User: The target is a bacterial ABM domain-containing protein: MNEFKTENKPFVLIARIHVKPGNVDQYLEIAAKVDAEVENSEPGMLFHNFDADPSDPLSFTWTEVYKNDAALIAHINNPPVQGYVEQHAELGDGFEIEIYGELGEEAIEAVKALGVPFKHFVTTDVGYVRQSITG

The starting design is a 67-residue minibinder: GRERWRDFTMEEKEEYAEGQRRSGKKLLRAAEEALEAGEISEEEYEKKARAYRKRPLHVARAVENDR

Backbone model:
Amino acid sequence: MNEFKTENKPFVLIARIHVKPGNVDQYLEIAAKVDAEVENSEPGMLFHNFDADPSDPLSFTWTEVYKNDAALIAHINNPPVQGYVEQHAELGDGFEIEIYGELGEEAIEAVKALGVPFKHFVTTDVGYVRQSITG
Amino acid sequence: GRERWRDFTMEEKEEYAEGQRRSGKKLLRAAEEALEAGEISEEEYEKKARAYRKRPLHVARAVENDR
């Protein structure tokens, strides 16, 4: 049991990104930079990809697997991530978040505080997480 | 100009793809120069080169799919 009062299974976050037409090359550069920073500083980020929409060259997704609520809160508060969000405000014009899985109240409020469209898909009684993914 | 891909005319989509091909070549040359100058590692260069080659192809496929 997690002693931080949040004991949660891993969950998936998808951030849906739209980029201004002239800014995609710059956007891919800041995405690569923040991706490296996250890899080096966030052990609770288990999967972190920036993927292109097959039908729209201006649309992308971050697909992210978090170990638990604490990992999400750490990510939101990580300075290079905050810097990326500011750069997105200049280079992009769409940022929407979907989360699939269980979240505690603190994590939900942290995501809502970002001020972007947010949809939370709560797991039914159907689902599992293999222990090998949690380490 | 247009902000959403679905609102681009076919001509505008083709012009965008050509611009992305030009940008990819410029970025690839810059990465090659950075590698030769010791400013980036070979691993960093390979990641950049894959991305710069991939982007114009992805755009070209999107244009072709809308034809």
């Amino acid at each position: 049991m997690n002693e931080f009062k949040t004991e949660n299974k891993p969950f998936v976050l998808i951030a849906r990104i739209h980029v201004k037409p002239g800014n995609v090359d710059q956007y891919l550069e800041i995405a690569a930079k923040v991706d490296a920073e996250v890899e080096n500083s966030e052990p609770g980020m288990l999967f972190h990809n920036f993927d292109a929409d097959p039908s729209d060259p201006l649309s992308f997704t971050w697909t992210e697997v978090y170990k638990n609520d604490a990992a999400l809160i750490a990510h939101i508060n990580n300075p290079p991530v905050q810097g990326y969000v500011e750069q997105h405000a200049e280079l992009g014009d769409g940022f929407e978040i979907e989360i699939y899985g269980e979240l505690g109240e603190e994590a939900i409020e942290a995501v809502k505080a970002l001020g972007v469209p947010f949809k939370h898909f709560v797991t039914t009684d159907v689902g599992y997480v293999r222990q090998s993914i949690t380490g | 100009g247009r902000e959403r891909w679905r609102d681009f005319t076919m001509e505008e989509k083709e012009e965008y793809a050509e611009g992305q091909r030009r940008s990819g070549k410029k970025l690839l040359r810059a990465a090659e120069e950075a590698l030769e100058a010791g400013e980036i590692s070979e691993e960093e260069y390979e990641k950049k080169a894959r991305a710069y080659r991939k982007r114009p192809l992805h755009v070209a496929r999107a244009v072709e799919n809308d034809r």

How does it sit on the target?

Expert: The structures and binding effects described here are all computed, not measured. The binder has an opening loop and two helices. In the loop, Arg4 hydrogen-bonds to target His18 and forms a salt bridge with target Asp93, Trp5 lies against target Asp56 and Pro57, and Phe8 covers target Pro21 and Leu58. From the first helix, Tyr16 meets target Pro21, while Ser23 and Leu27 meet target Asp25.

In the second helix, Lys48 pairs with target Glu29, and Arg55, His58 and Ala62 line the target's stretch from Ala52 to Pro57, most of which is loop.

User: What does Ala62→Val do in the binder?

Expert: It is predicted to be strongly beneficial. Alanine touches target Pro57, whereas valine rests against Ser55 in the same target loop. Its compact, branched side chain probably fills the space beside that loop better than a lone methyl group. This variant becomes the running best.

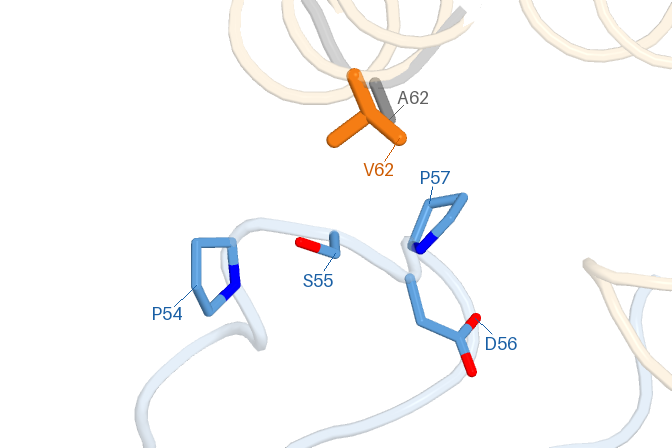
Ala62→Val beside target Pro54, Ser55, Asp56 and Pro57, with the old side chain gray, the new one orange and target residues blue. Dashes in these pictures mark polar contacts in a single prediction; the text follows the consensus of the predictions, so the two can differ.

User: With Val62 in place, what about Arg55→Glu?

Expert: Predicted affinity is far lower. In the running best, the arginine lies along target Val24, Leu28 and Pro57 and hydrogen-bonds to the Pro57 backbone. The glutamate variant cannot be placed reliably. A plausible reason is that a shorter, negative side chain suits this nonpolar patch poorly and cannot donate that bond.

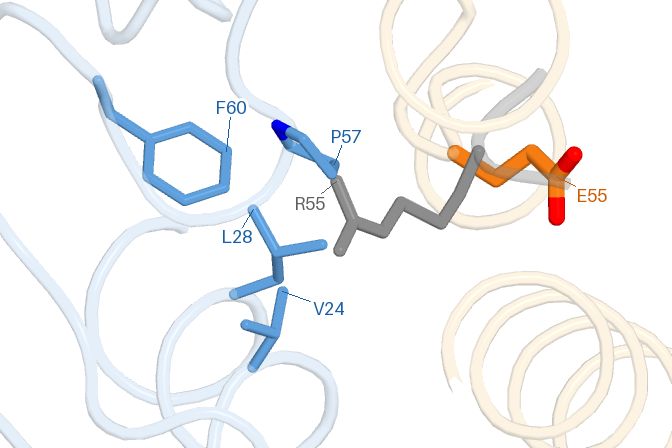
Arg55→Glu, with the variant laid onto the earlier design's pose, near target Val24, Leu28, Pro57 and Phe60.

User: And Arg55→Trp?

Expert: This change is predicted to be deleterious. Tryptophan keeps arginine's packing partners and also reaches target Ala52 and Phe60. However, the hydrogen bond to the target's Pro57 backbone disappears, and binder Tyr16 stops resting on target Pro21. The added nonpolar contact apparently does not repay those losses.

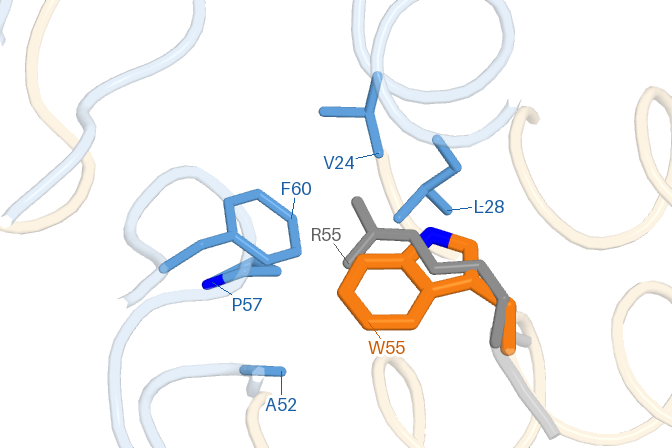
Arg55→Trp among target Val24, Leu28, Ala52, Pro57 and Phe60.

User: How does Ser23→Arg fare in the first helix?

Expert: It lowers predicted affinity. Serine hydrogen-bonds to target Asp25, while arginine lies against that residue and forms a salt bridge. Meanwhile, binder Leu27 loses its packing with Asp25, as does binder Tyr16 with target Pro21. The charges match, but the long side chain may disturb the helix's fit.

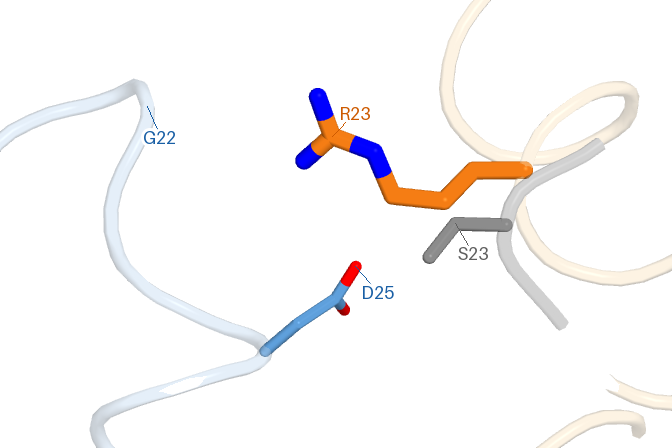
Ser23→Arg near target Gly22 and Asp25.

User: What happens with Trp5→Tyr?

Expert: The prediction is strongly deleterious. Tryptophan lays its broad ring system against target Asp56 and Pro57, and with tyrosine no dependable binding arrangement emerges. The smaller ring may hold the binder's opening loop less well, though there are no trustworthy new contacts to confirm this.

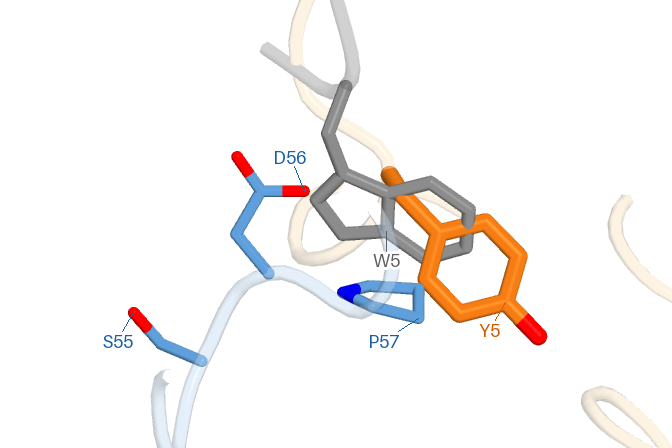
Trp5→Tyr by target Ser55, Asp56 and Pro57.

User: What about Arg55→Val?

Expert: Predicted affinity is lower than for the running best. Valine touches only target Val24, giving up Leu28 and Pro57, including the backbone hydrogen bond. Elsewhere, binder Tyr16 shifts its hydrogen bond from the backbone of target Pro21 to that of Gly22, binder Ser23 releases target Asp25, and binder Val62 picks up target Pro57. Valine seems too short to span this patch.

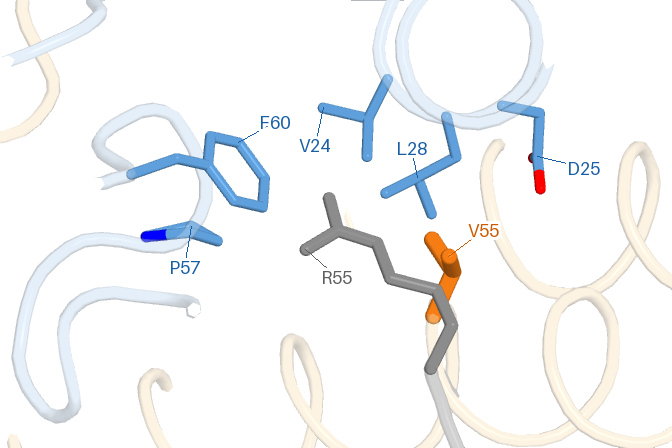
Arg55→Val with target Val24, Asp25, Leu28, Pro57 and Phe60.

User: What does Glu3→Pro do in the opening loop?

Expert: It is predicted to be deleterious. Glutamate sits near target Asp93, another negative charge. Proline removes that pairing, touches target Pro21 and makes a backbone hydrogen bond with target His18, while binder Arg2 settles against Asp93. These contacts look favorable, so they do not explain the result.

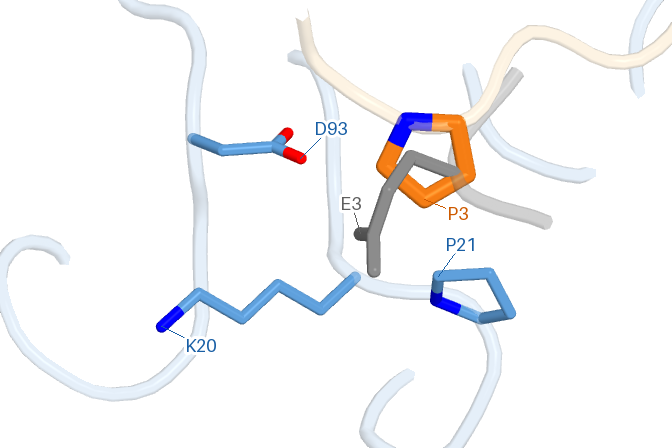
Glu3→Pro near target Lys20, Pro21 and Asp93.

User: And Arg55→Tyr?

Expert: Predicted affinity is much higher. Tyrosine retains the contacts with target Val24, Leu28 and Pro57, adds Phe60, and still hydrogen-bonds to the Pro57 backbone. It probably succeeds by combining a ring for the nonpolar patch with a well-placed hydroxyl, whereas tryptophan and valine both lose the bond.

The wider interface adjusts too. Binder Gln20 gains a hydrogen bond to target Asp25, and binder Glu43 gains one to target Asn40, though it comes near the similarly charged target Glu39. Binder Tyr16 leaves target Pro21, and binder His58 leaves target Ala52. The running best now carries Arg55→Tyr/Ala62→Val.

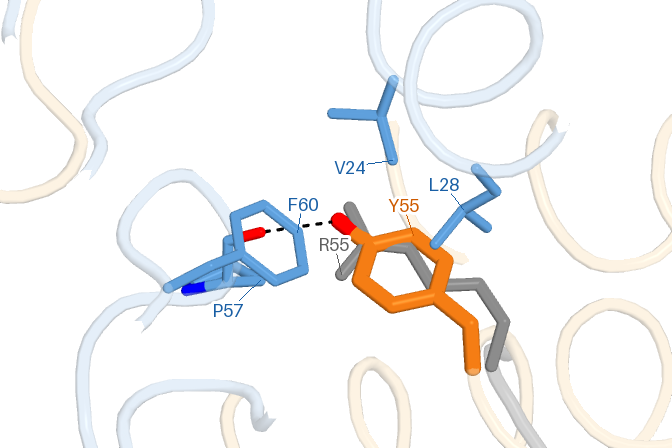
Arg55→Tyr among target Val24, Leu28, Pro57 and Phe60.

User: How does Trp5→Tyr behave on this background?

Expert: It is again predicted to be deleterious. Here tyrosine keeps tryptophan's contacts with target Asp56 and Pro57 and adds Leu58, and binder Tyr16 reaches Pro57. But binder Phe8 comes away from target Pro21 and Leu58, suggesting that tryptophan lets both aromatic residues of the loop sit on the target together.

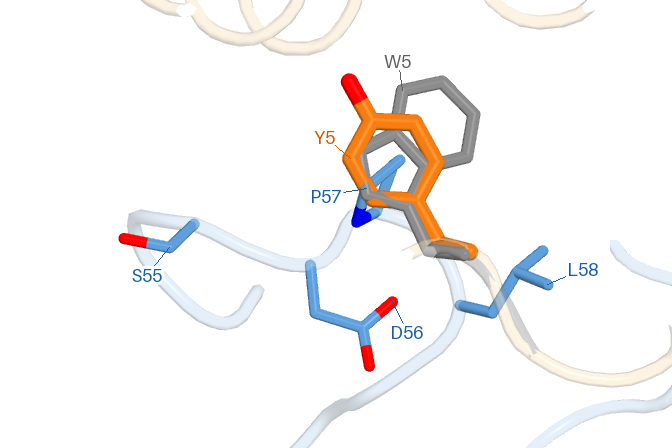
Trp5→Tyr beside target Ser55, Asp56, Pro57 and Leu58.

User: What is the effect of Val62→Tyr?

Expert: Predicted affinity drops sharply. Valine sits against target Ser55, while the tyrosine variant has no reliably modelled position on the target. Enlarging alanine to valine is favored here, but a whole aromatic ring may exceed the room beside the target loop.

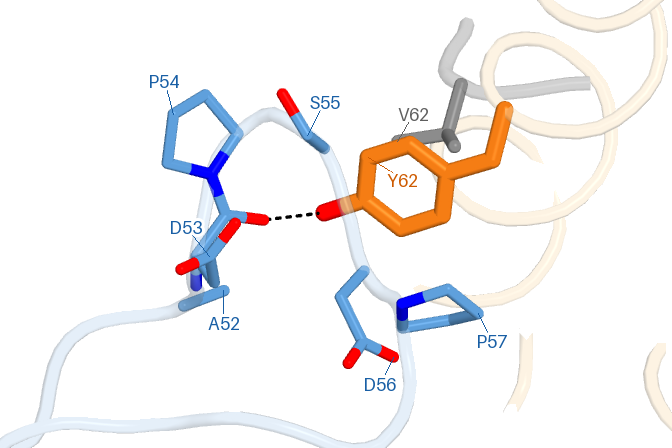
Val62→Tyr alongside target residues Ala52 through Pro57.

User: And Glu44→Asp, in the second helix?

Expert: This variant has lower predicted affinity. Glutamate leans on target Lys33, but aspartate makes no lasting contact with the target. Binder Glu43 also moves away from target Glu39 and Asn40, and binder Lys47 loses target Ala32. Since the charge is unchanged, the shorter reach is the likely cause.

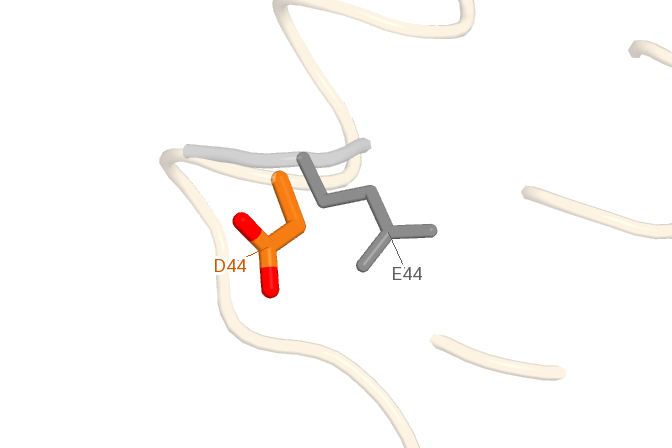
Glu44→Asp, with the old binder laid onto the new pose and no target residue near enough to draw.

User: What does His58→Phe do?

Expert: It is predicted to be highly deleterious. Histidine touches target Pro54 and hydrogen-bonds to the backbone of target Asp53. Phenylalanine contacts target Ala52, Pro54 and Pro57, but its ring has no polar atom to make that bond. The hydrogen bonds from binder Gln20 and Glu43 also vanish. Broader packing seems a poor substitute for the polar contact.

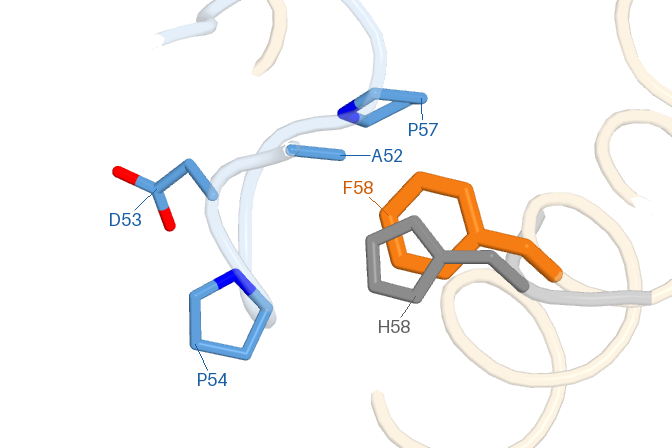
His58→Phe near target Ala52, Asp53, Pro54 and Pro57.

User: How about His58→Tyr?

Expert: Predicted affinity is lower, though the loss is smaller than with phenylalanine. Tyrosine keeps the bond to the target's Asp53 backbone, adds another to the Asp56 backbone, and lies against Ala52, Asp53, Pro54 and Pro57. Hydrogen bonding may be why it fares better than phenylalanine, but the contacts do not show why it trails histidine.

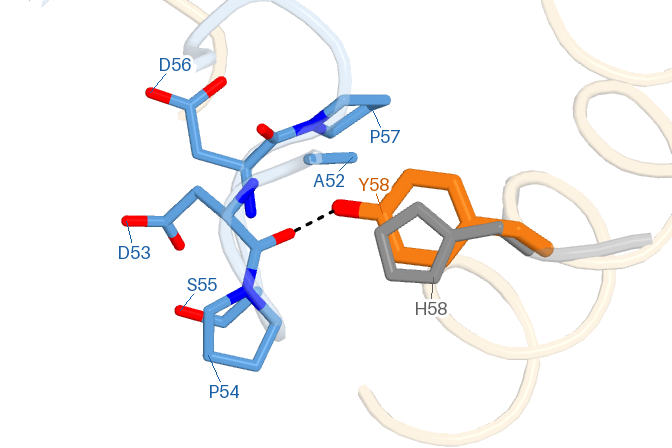
His58→Tyr alongside target residues Ala52 through Pro57.

User: What follows from Tyr52→Lys in the binder?

Expert: A large fall in predicted affinity. The tyrosine only grazes target Asp25, Leu28 and Glu29, and lysine forms a salt bridge with Glu29. Binder Tyr16 gains target Pro57, but binder Glu43 loses its bond to target Asn40 and binder Glu44 parts from target Lys33. The ring may help position the second helix, a role its light target contacts would not reveal.

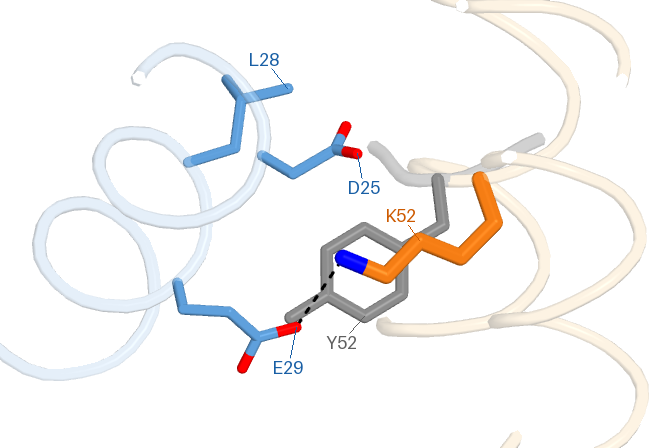
Tyr52→Lys facing target Asp25, Leu28 and Glu29.

User: And Val62→Ile?

Expert: The change is predicted to be deleterious. Where valine touches only target Ser55, isoleucine contacts everything from Pro54 to Pro57, and binder Tyr16 also reaches Pro57. Toward the other end of the second helix, however, Glu43 and Glu44 lose target Asn40 and Lys33, respectively. The extra bulk may tilt the helix, consistent with valine being about the size this site accepts.

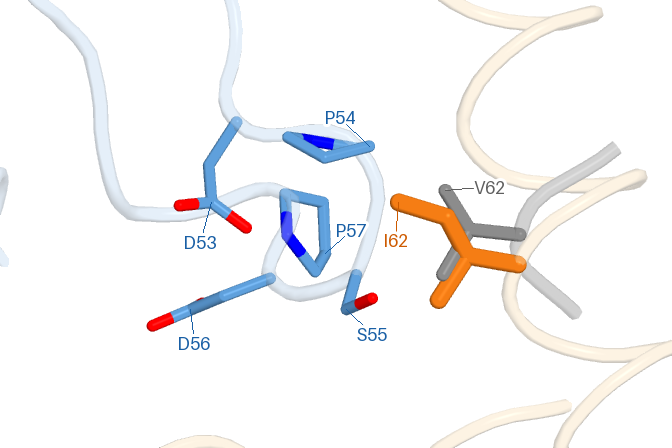
Val62→Ile beside target residues Asp53 through Pro57.

User: What about Glu3→Asn?

Expert: Predicted affinity goes down. In the running best, glutamate just brushes target His18, Pro21 and Leu58. Asparagine hydrogen-bonds to target Asp93, and binder Tyr52 gains packing and a hydrogen bond with target Glu29. In exchange, binder Gln20 and Glu43 lose their bonds to target Asp25 and Asn40. That trade may be unfavorable, but the contacts offer no shared reason why both asparagine and proline trail glutamate.

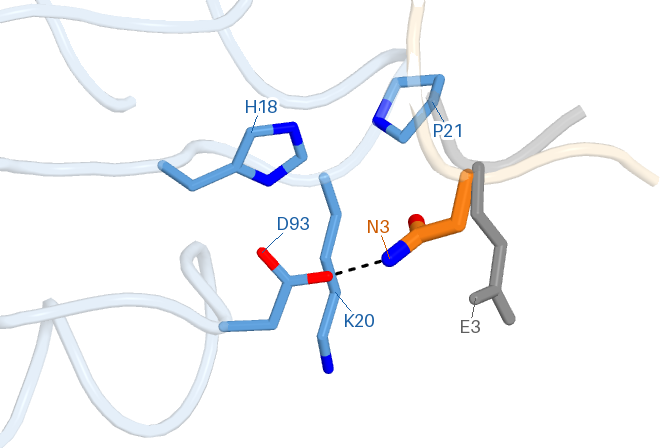
Glu3→Asn near target His18, Lys20, Pro21 and Asp93.

User: How does Ser23→His fare?

Expert: It is predicted to be strongly deleterious. Histidine preserves serine's hydrogen bond to target Asp25 and also presses against that residue. Yet binder Gln20 loses its own bond to Asp25, and binder Glu43 loses target Asn40. As with arginine, a larger side chain appears to engage the aspartate at its neighbors' expense.

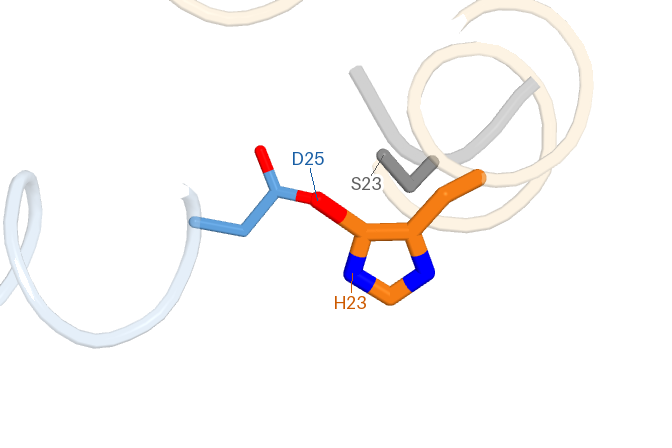
Ser23→His next to target Asp25.

User: Which design is best overall?

Expert: The Arg55→Tyr/Ala62→Val variant, whose predicted affinity is far higher than the starting design's and whose interface is modelled with confidence. Its sequence is: GRERWRDFTMEEKEEYAEGQRRSGKKLLRAAEEALEAGEISEEEYEKKARAYRKYPLHVARVVENDR

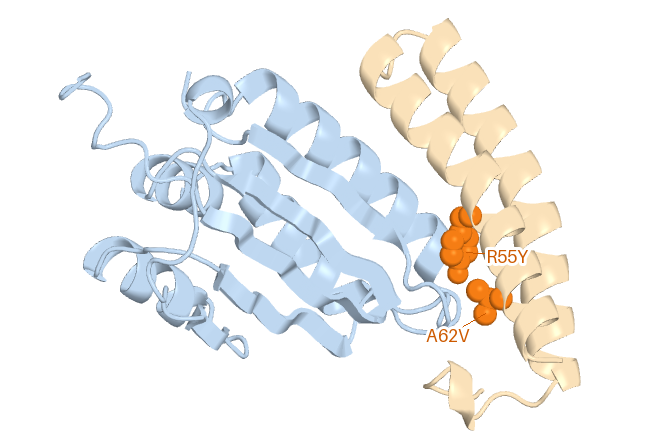
The whole final complex, with the target pale blue, the binder pale orange and the changed side chains, Tyr55 and Val62, as orange spheres.

User: So what does this target want from a binder?

Expert: The predictions favor a close fit to the target's Asp53 to Leu58 loop and the nonpolar patch of Val24, Leu28 and Phe60 beside it. On the binder, that means tyrosine at 55 for both ring packing and a backbone hydrogen bond, histidine at 58 for a compact polar contact, and valine at 62 for modest bulk. In the binder's opening loop, Trp5 and Phe8 supply aromatic surface, Arg4 engages target His18 and Asp93, and Glu3 is preferred for unclear reasons.

Along the target's helix, the favored design offers Asp25 a small hydrogen-bonding serine at binder position 23, supported by Gln20 and Leu27. Binder Lys47 pairs with target Asp35 and Glu39, binder Lys48 pairs with target Glu29, and binder Glu44 is long enough to reach target Lys33.

In the binder, the predictions disfavor acidic, short or oversized residues at 55, bulk at 23, residues larger than valine at 62, a purely nonpolar ring at 58, a smaller ring at 5, a shorter acid at 44, and lysine in place of Tyr52. An extra local contact often comes with losses elsewhere, so they favor side chains that fit their own site while keeping the rest of the binder engaged.